The target was a MaoC-like domain-containing protein from the Patescibacteria group.

Target sequence: MKFEDINVGYETEPVLCSFSEEDIKAFAKLSGDQSPLHLDDGFARTKGYKGRLAHGLLVASKFSYLVGMVIPGKDSLYLSQNLNFHRPILAGEKFKVKGTVVSKSESTKIVEIKMEIFDSEGRVAVEGRALVKII

Starting nanobody binder, numbered sequentially along the chain: QVQLQESGGGSVQAGGSLRLSCVASGSNIRLVGVDWYRQAPGKQRELVAGIMGERYTAYGDFVKGRFTISRDNAKNTVYLQMDSLKPEDTAVYYCAAIIARGDGVSKKYWGHGTQVTVSS

Predicted starting complex, target first:
Amino acid sequence: MKFEDINVGYETEPVLCSFSEEDIKAFAKLSGDQSPLHLDDGFARTKGYKGRLAHGLLVASKFSYLVGMVIPGKDSLYLSQNLNFHRPILAGEKFKVKGTVVSKSESTKIVEIKMEIFDSEGRVAVEGRALVKII
Amino acid sequence: QVQLQESGGGSVQAGGSLRLSCVASGSNIRLVGVDWYRQAPGKQRELVAGIMGERYTAYGDFVKGRFTISRDNAKNTVYLQMDSLKPEDTAVYYCAAIIARGDGVSKKYWGHGTQVTVSS
Repeated sequence: MKFEDINVGYETEPVLCSFSEEDIKAFAKLSGDQSPLHLDDGFARTKGYKGRLAHGLLVASKFSYLVGMVIPGKDSLYLSQNLNFHRPILAGEKFKVKGTVVSKSESTKIVEIKMEIFDSEGRVAVEGRALVKII
Repeated sequence: QVQLQESGGGSVQAGGSLRLSCVASGSNIRLVGVDWYRQAPGKQRELVAGIMGERYTAYGDFVKGRFTISRDNAKNTVYLQMDSLKPEDTAVYYCAAIIARGDGVSKKYWGHGTQVTVSS
């Protein structure tokens, strides 16, 4: 997407996503985060959860999908991202990912994107803002 | 109400320095960034420099390291330090401030301009 075509106020269509137990195991191996909270349903239940949780950063990785594939897409450089984790996402739980263009700078060719993940009950699970340069 | 105030213009001899300020004020505002423009008589407005977020800066080619943009978040202020000024830098300088209210979508606000005059 060209910088000139990116409008402040634009909202992406929410994308329905989920992570299987296999996806979570793969991320645990890749990242090295082998915490039983992510790999063992029994352990997670002892901590008050319905089952194992996807890693917060695995869930947030869908923000990379937004930047690289949706807005702005292939001609972009991911500069920064802040993240706040409000609620967990369970293995197999369906969630939605949405982005909103909130600012753009003509001089820097940078856009600011507000990014949100909503859990299966529609509550905000993860949110943050990215700065992305159009190259 | 969001208010935008430019200052720091004036007259200076070639080789001198000036510091422009772009100050945003209003309740529950966030100064996301600033684009600085200039316009000399009979010429089109041109981008001078800008800052987005805390540290992502850009400069026009004609700046050649003479200008430095910085910000003070506590004061919602962006500065344009202009060193080694040349007569060619004579223009009205405008800040275009990118301002969000709370978590909302930002708007661009333009200052009224500040005159910079560089005499040879």

All structures and outcomes here were computed, and none rests on a binding measurement.

In the first trial, R30S+D35E, both in CDR1, scored below the starting sequence. Serine gave up the salt bridge from binder R30 to target E112. Glutamate kept the hydrogen bonds of D35 to target S105, E106 and S107 but stopped packing against E106. The pose shifted, and either mutation could have been responsible.

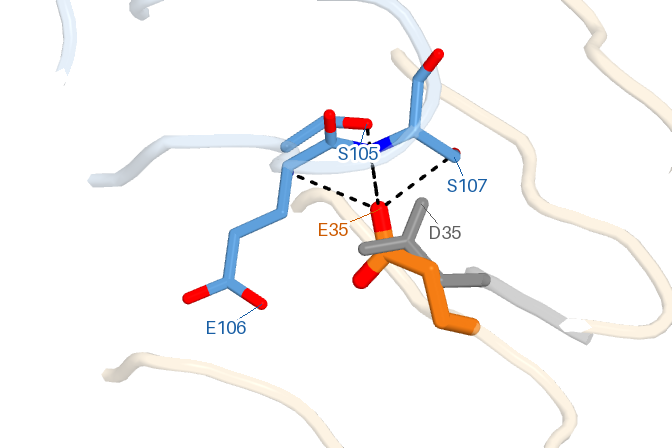
D35E beside target S105, E106 and S107, with the old side chain gray, the new one orange and target residues blue. Dashes in these pictures mark polar contacts in a single prediction; some don't hold up in repeat predictions, and the text doesn't count them.

G53Y (CDR2) and I98Y (CDR3), tried together as G53Y+I98Y, scored level with the parent sequence, which was retained. Where glycine had only grazed target L131, Y53 packed against it and hydrogen-bonded to E112. Y98 exchanged contact with target S105 for packing on V8 and K104 and a hydrogen bond to E106. Losses at binder D35 and M52 may have offset these gains.

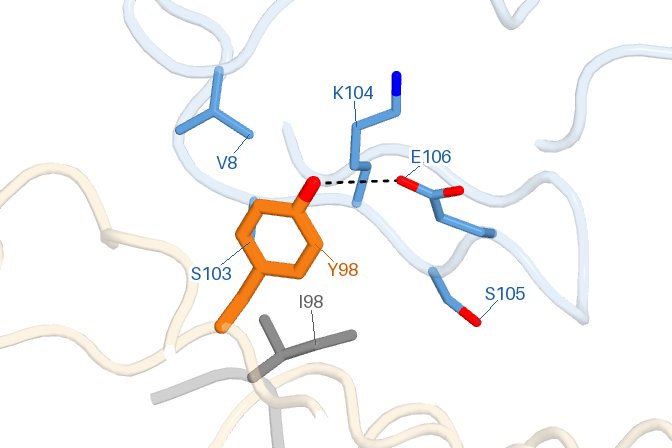
I98Y with target V8 and S103 to E106.

D35Y scored far below the parent sequence. No reliable complex was predicted. The short aspartate had hydrogen-bonded to both side chains and backbone in the target's S105–S107 segment, and an aromatic ring was probably too bulky to take its place.

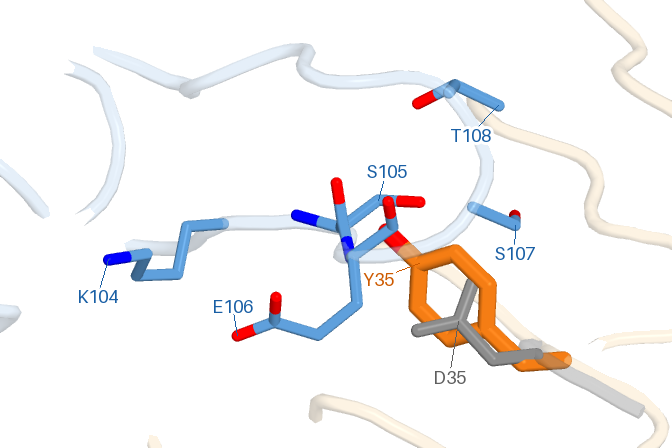
D35Y laid onto the earlier pose, near target K104 to T108.

G53L+S106Y also fell far below the parent sequence, leaving the binding mode uncertain. Binder S106, in CDR3, had paired backbone to backbone with target V102 and hydrogen-bonded to S103. Since position 53 had already accepted tyrosine, crowding at 106 was the likelier cause, although neither mutation was tested alone.

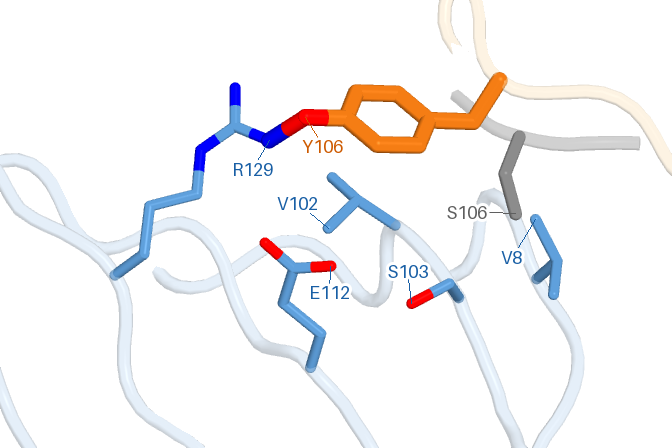
S106Y with target V102, S103, E112 and R129.

With D35Q, the design scored below the parent sequence. Glutamine still engaged target S107 but lost the hydrogen bonds to S105 and the E106 backbone. A longer, neutral side chain apparently fitted this polar segment less well than aspartate.

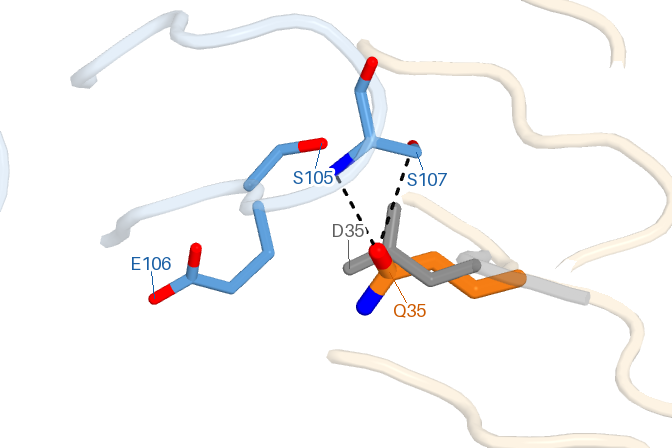
D35Q beside target S105, E106 and S107.

The CDR2 pair G50D+Y56M scored far below the parent sequence. The nanobody could not be placed with confidence. Binder Y56 had hydrogen-bonded to the backbone of target L79 while packing on L79, I110 and L131, a dual role poorly suited to methionine. Aspartate at 50 may also have brought an unwelcome charge close to target S107 and T108.

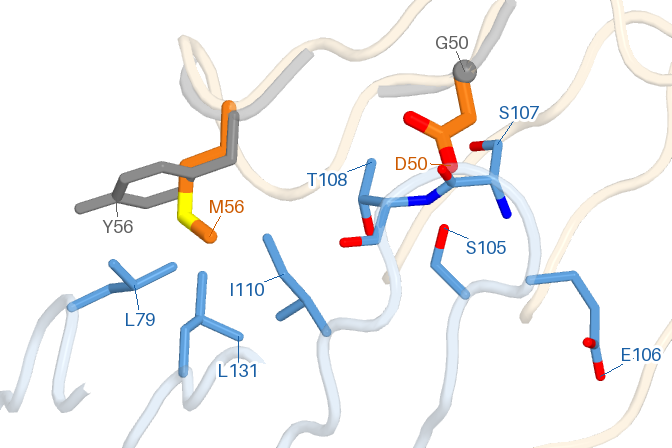
Y56M and G50D laid onto the earlier pose, with target L79, S107, T108, I110 and L131.

G50A+I51S scored above the parent sequence and replaced it. A50, like glycine, only brushed target S107 and T108, and S51 made no lasting contact, so direct contacts did not explain the gain. Elsewhere, binder R30 began packing on target R129, and binder Y56 reached target T108 and K133, while binder D35 kept only its hydrogen bond to the S107 side chain.

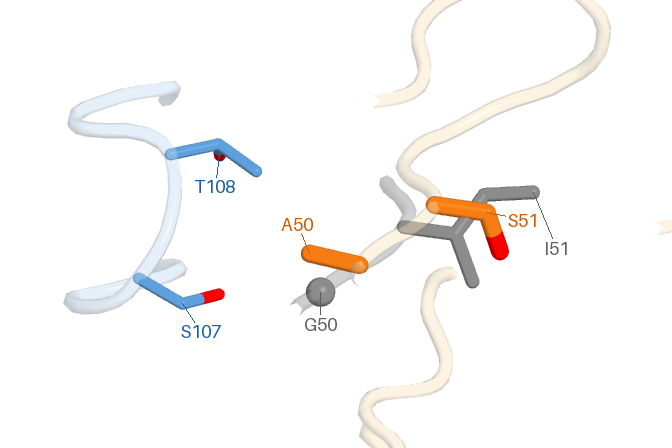
G50A and I51S near target S107 and T108.

R30Y+D103N scored far below the new parent sequence, and no dependable pose emerged. In the parent, binder R30 formed a salt bridge with target E112, and binder D103, in CDR3, formed one with target R129. Neutral replacements could sustain neither, which suggested that one or both charge pairs helped to position the nanobody.

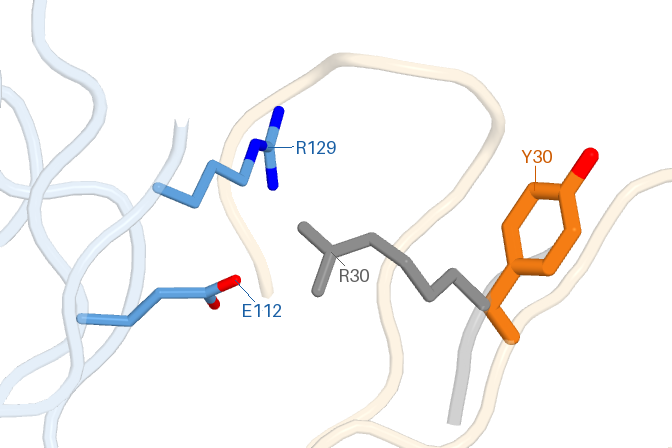
R30Y with target E112 and R129.

V105L, in CDR3, scored above the parent sequence and was carried forward. Valine had packed on target V8 and V102, and leucine kept these contacts while extending to G9. The additional carbon probably let it cover this nonpolar patch more fully.

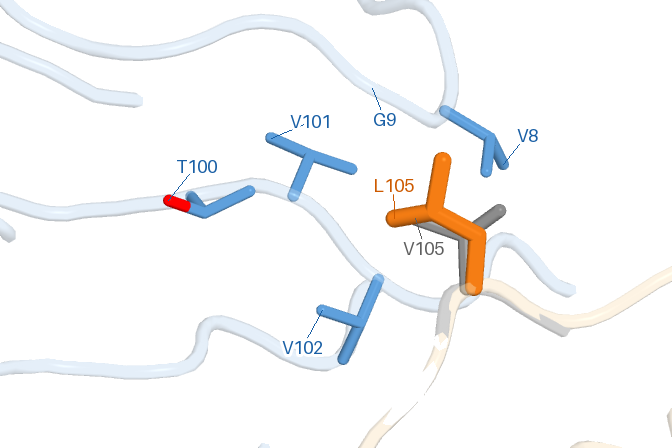
V105L with target V8, G9 and T100 to V102.

For G53A+L105A, the result lay far below the parent sequence. A53 merely skirted target L131, as glycine had. A105 lost the packing of leucine on target V8, G9 and V102, retaining only a faint touch on V8. Uncovering that patch was the more plausible cause, though binder Y56 also moved away from target T108 and K133.

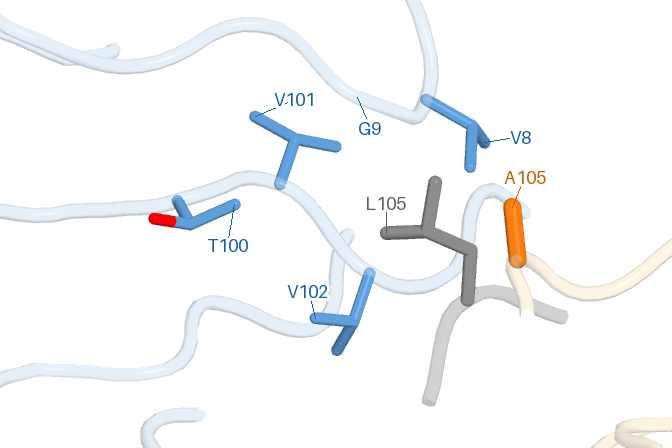
L105A with target V8, G9 and T100 to V102.

G53S+S106F scored far below the parent sequence. The prediction yielded no trustworthy complex. Phenylalanine lacked the hydroxyl of binder S106, and its ring may have obstructed the close approach to target V102 and S103. This echoed S106Y, but an accompanying mutation at 53 again prevented firm attribution.

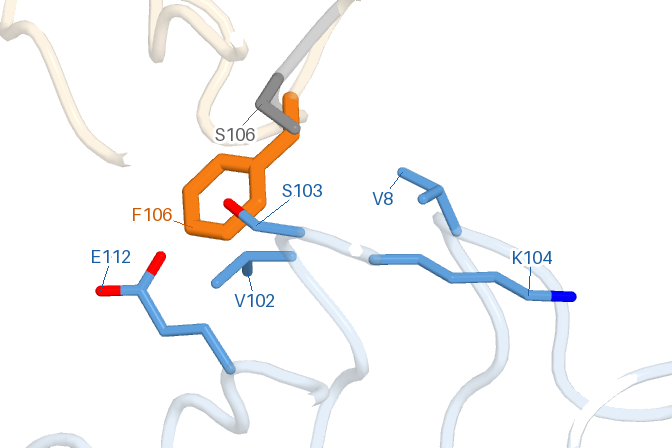
S106F laid onto the earlier pose, with target V102, S103, K104 and E112.

I98R+L105R ended far below the parent sequence, with the pose unresolved. Binder I98 had rested on target S105, and binder L105 on target V8, G9 and V102. Arginine at 105 would have set a charge against a nonpolar surface, while arginine at 98 might have been repelled by target K104.

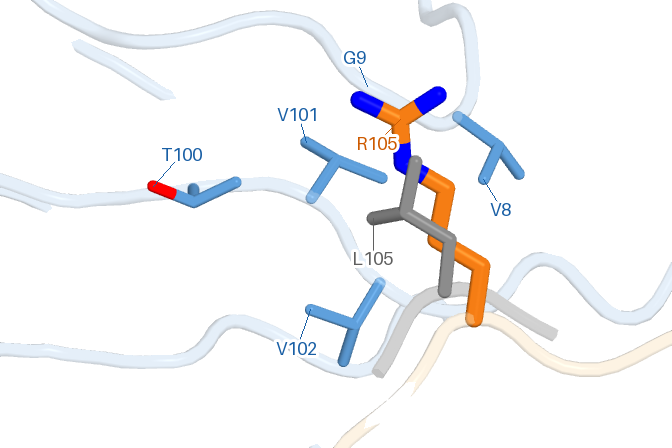
L105R with target V8, G9 and T100 to V102.

S51I+I98L scored above the parent sequence and succeeded it, restoring the original residue at 51. Neither residue at 51 held a stable contact, and L98 packed on target S105 just as isoleucine had. The benefit may have been indirect: binder M52 gained contact with target T108, and binder Y56 left T108 and K133 to regain L131 and its hydrogen bond to the L79 backbone.

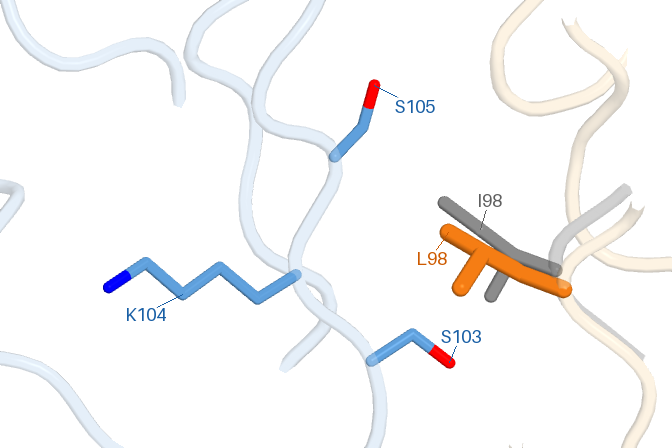
I98L beside target S103, K104 and S105.

M52W+G104V scored far below the parent sequence and gave no credible docked arrangement. The flexible M52 of CDR2 had fitted against target S105, T108 and I110, where a rigid indole may have lacked room. Binder G104 had scarcely met target V102, but valine there could have strained the CDR3 backbone.

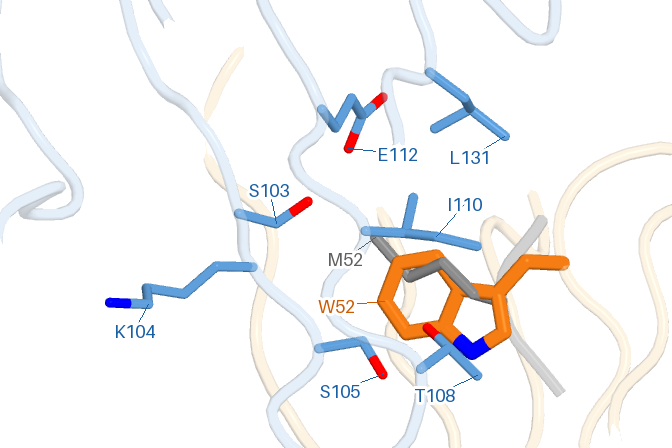
M52W with target S103 to S105, T108, I110, E112 and L131.

S106D placed the design below the parent sequence. Aspartate preserved the backbone pairing with target V102 and the hydrogen bond to S103, and added a salt bridge to R129. However, it lost serine's further hydrogen bond to the V102 backbone and brought a negative charge near target E112. Those costs appeared to outweigh the new charge pair.

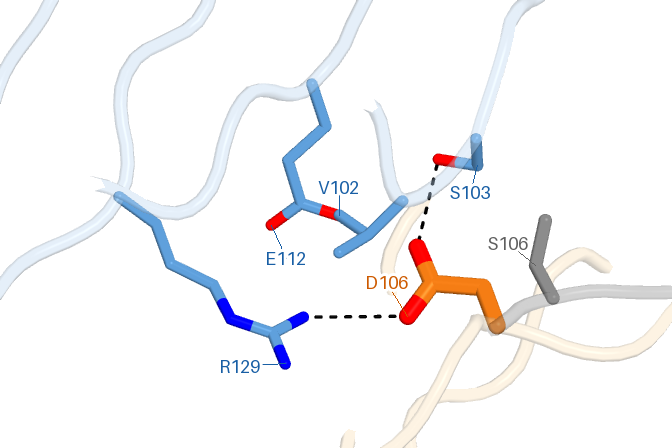
S106D with target V102, S103, E112 and R129.

Y56R scored below the parent sequence. Arginine maintained the hydrogen bond to the backbone of target L79 and the packing on L79 and I110, but lost L131. The broad tyrosine ring seemed better suited to this hydrophobic surface than a narrow, charged side chain.

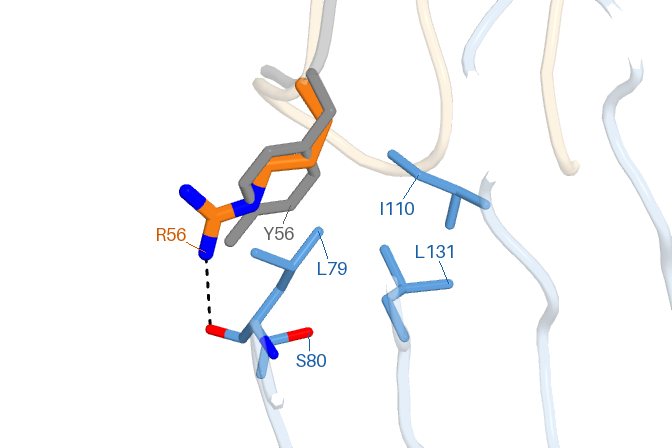
Y56R with target L79, S80, I110 and L131.

D35S+D103E scored far below the parent sequence. No convincing pose was found. Serine may have been too short to keep the hydrogen bond from binder D35 to target S107. Glutamate conserved the charge of binder D103, but its extra length could have disturbed the salt bridge with target R129. The two effects were not separated.

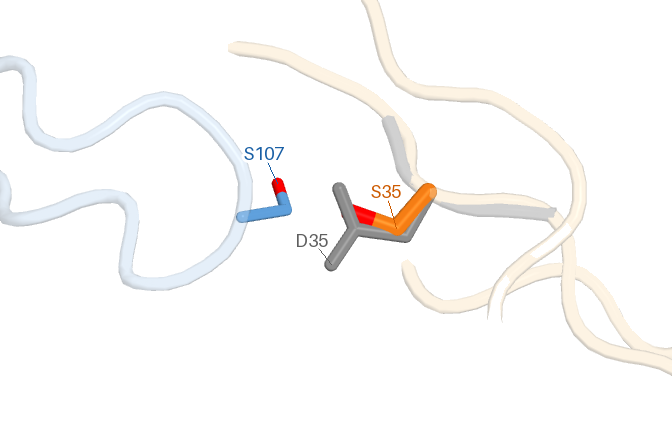
D35S laid onto the earlier pose, near target S107.

The best design was the one obtained with S51I+I98L. It differed from the starting sequence by G50A+I98L+V105L, scored far above it and had a confidently predicted interface.

Final sequence: QVQLQESGGGSVQAGGSLRLSCVASGSNIRLVGVDWYRQAPGKQRELVAAIMGERYTAYGDFVKGRFTISRDNAKNTVYLQMDSLKPEDTAVYYCAALIARGDGLSKKYWGHGTQVTVSS

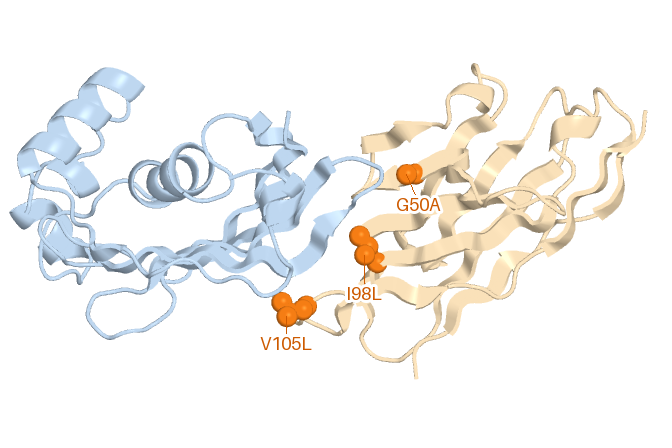
The final complex, with the target pale blue, the binder pale orange and the side chains of G50A, I98L and V105L as orange spheres.

Against this target, the predictions favored nonpolar packing combined with short, closely fitted polar side chains. At binder position 105 they favored leucine over target V8, G9 and V102, the only gain traced to a single mutation. At 56 they favored tyrosine, spanning target L79, I110 and L131 while hydrogen-bonding to the L79 backbone. At 106 they preferred a small, neutral serine against target V102 and S103, and at 35 an aspartate facing target S107.

The best design also kept the salt bridges from binder R30 to target E112 and from binder D103 to target R129, with binder M52 on target S105, T108 and I110 and framework L47 on target S107. These residues, like the acquired A50 and L98, were never tested individually.

The predictions disfavored longer or aromatic side chains at binder position 35, arginine at 56 and aspartate at 106. Paired mutations also argued, less directly, against aromatic rings at 106, alanine or arginine at 105, tryptophan at 52 and removal of the charges at 30 and 103.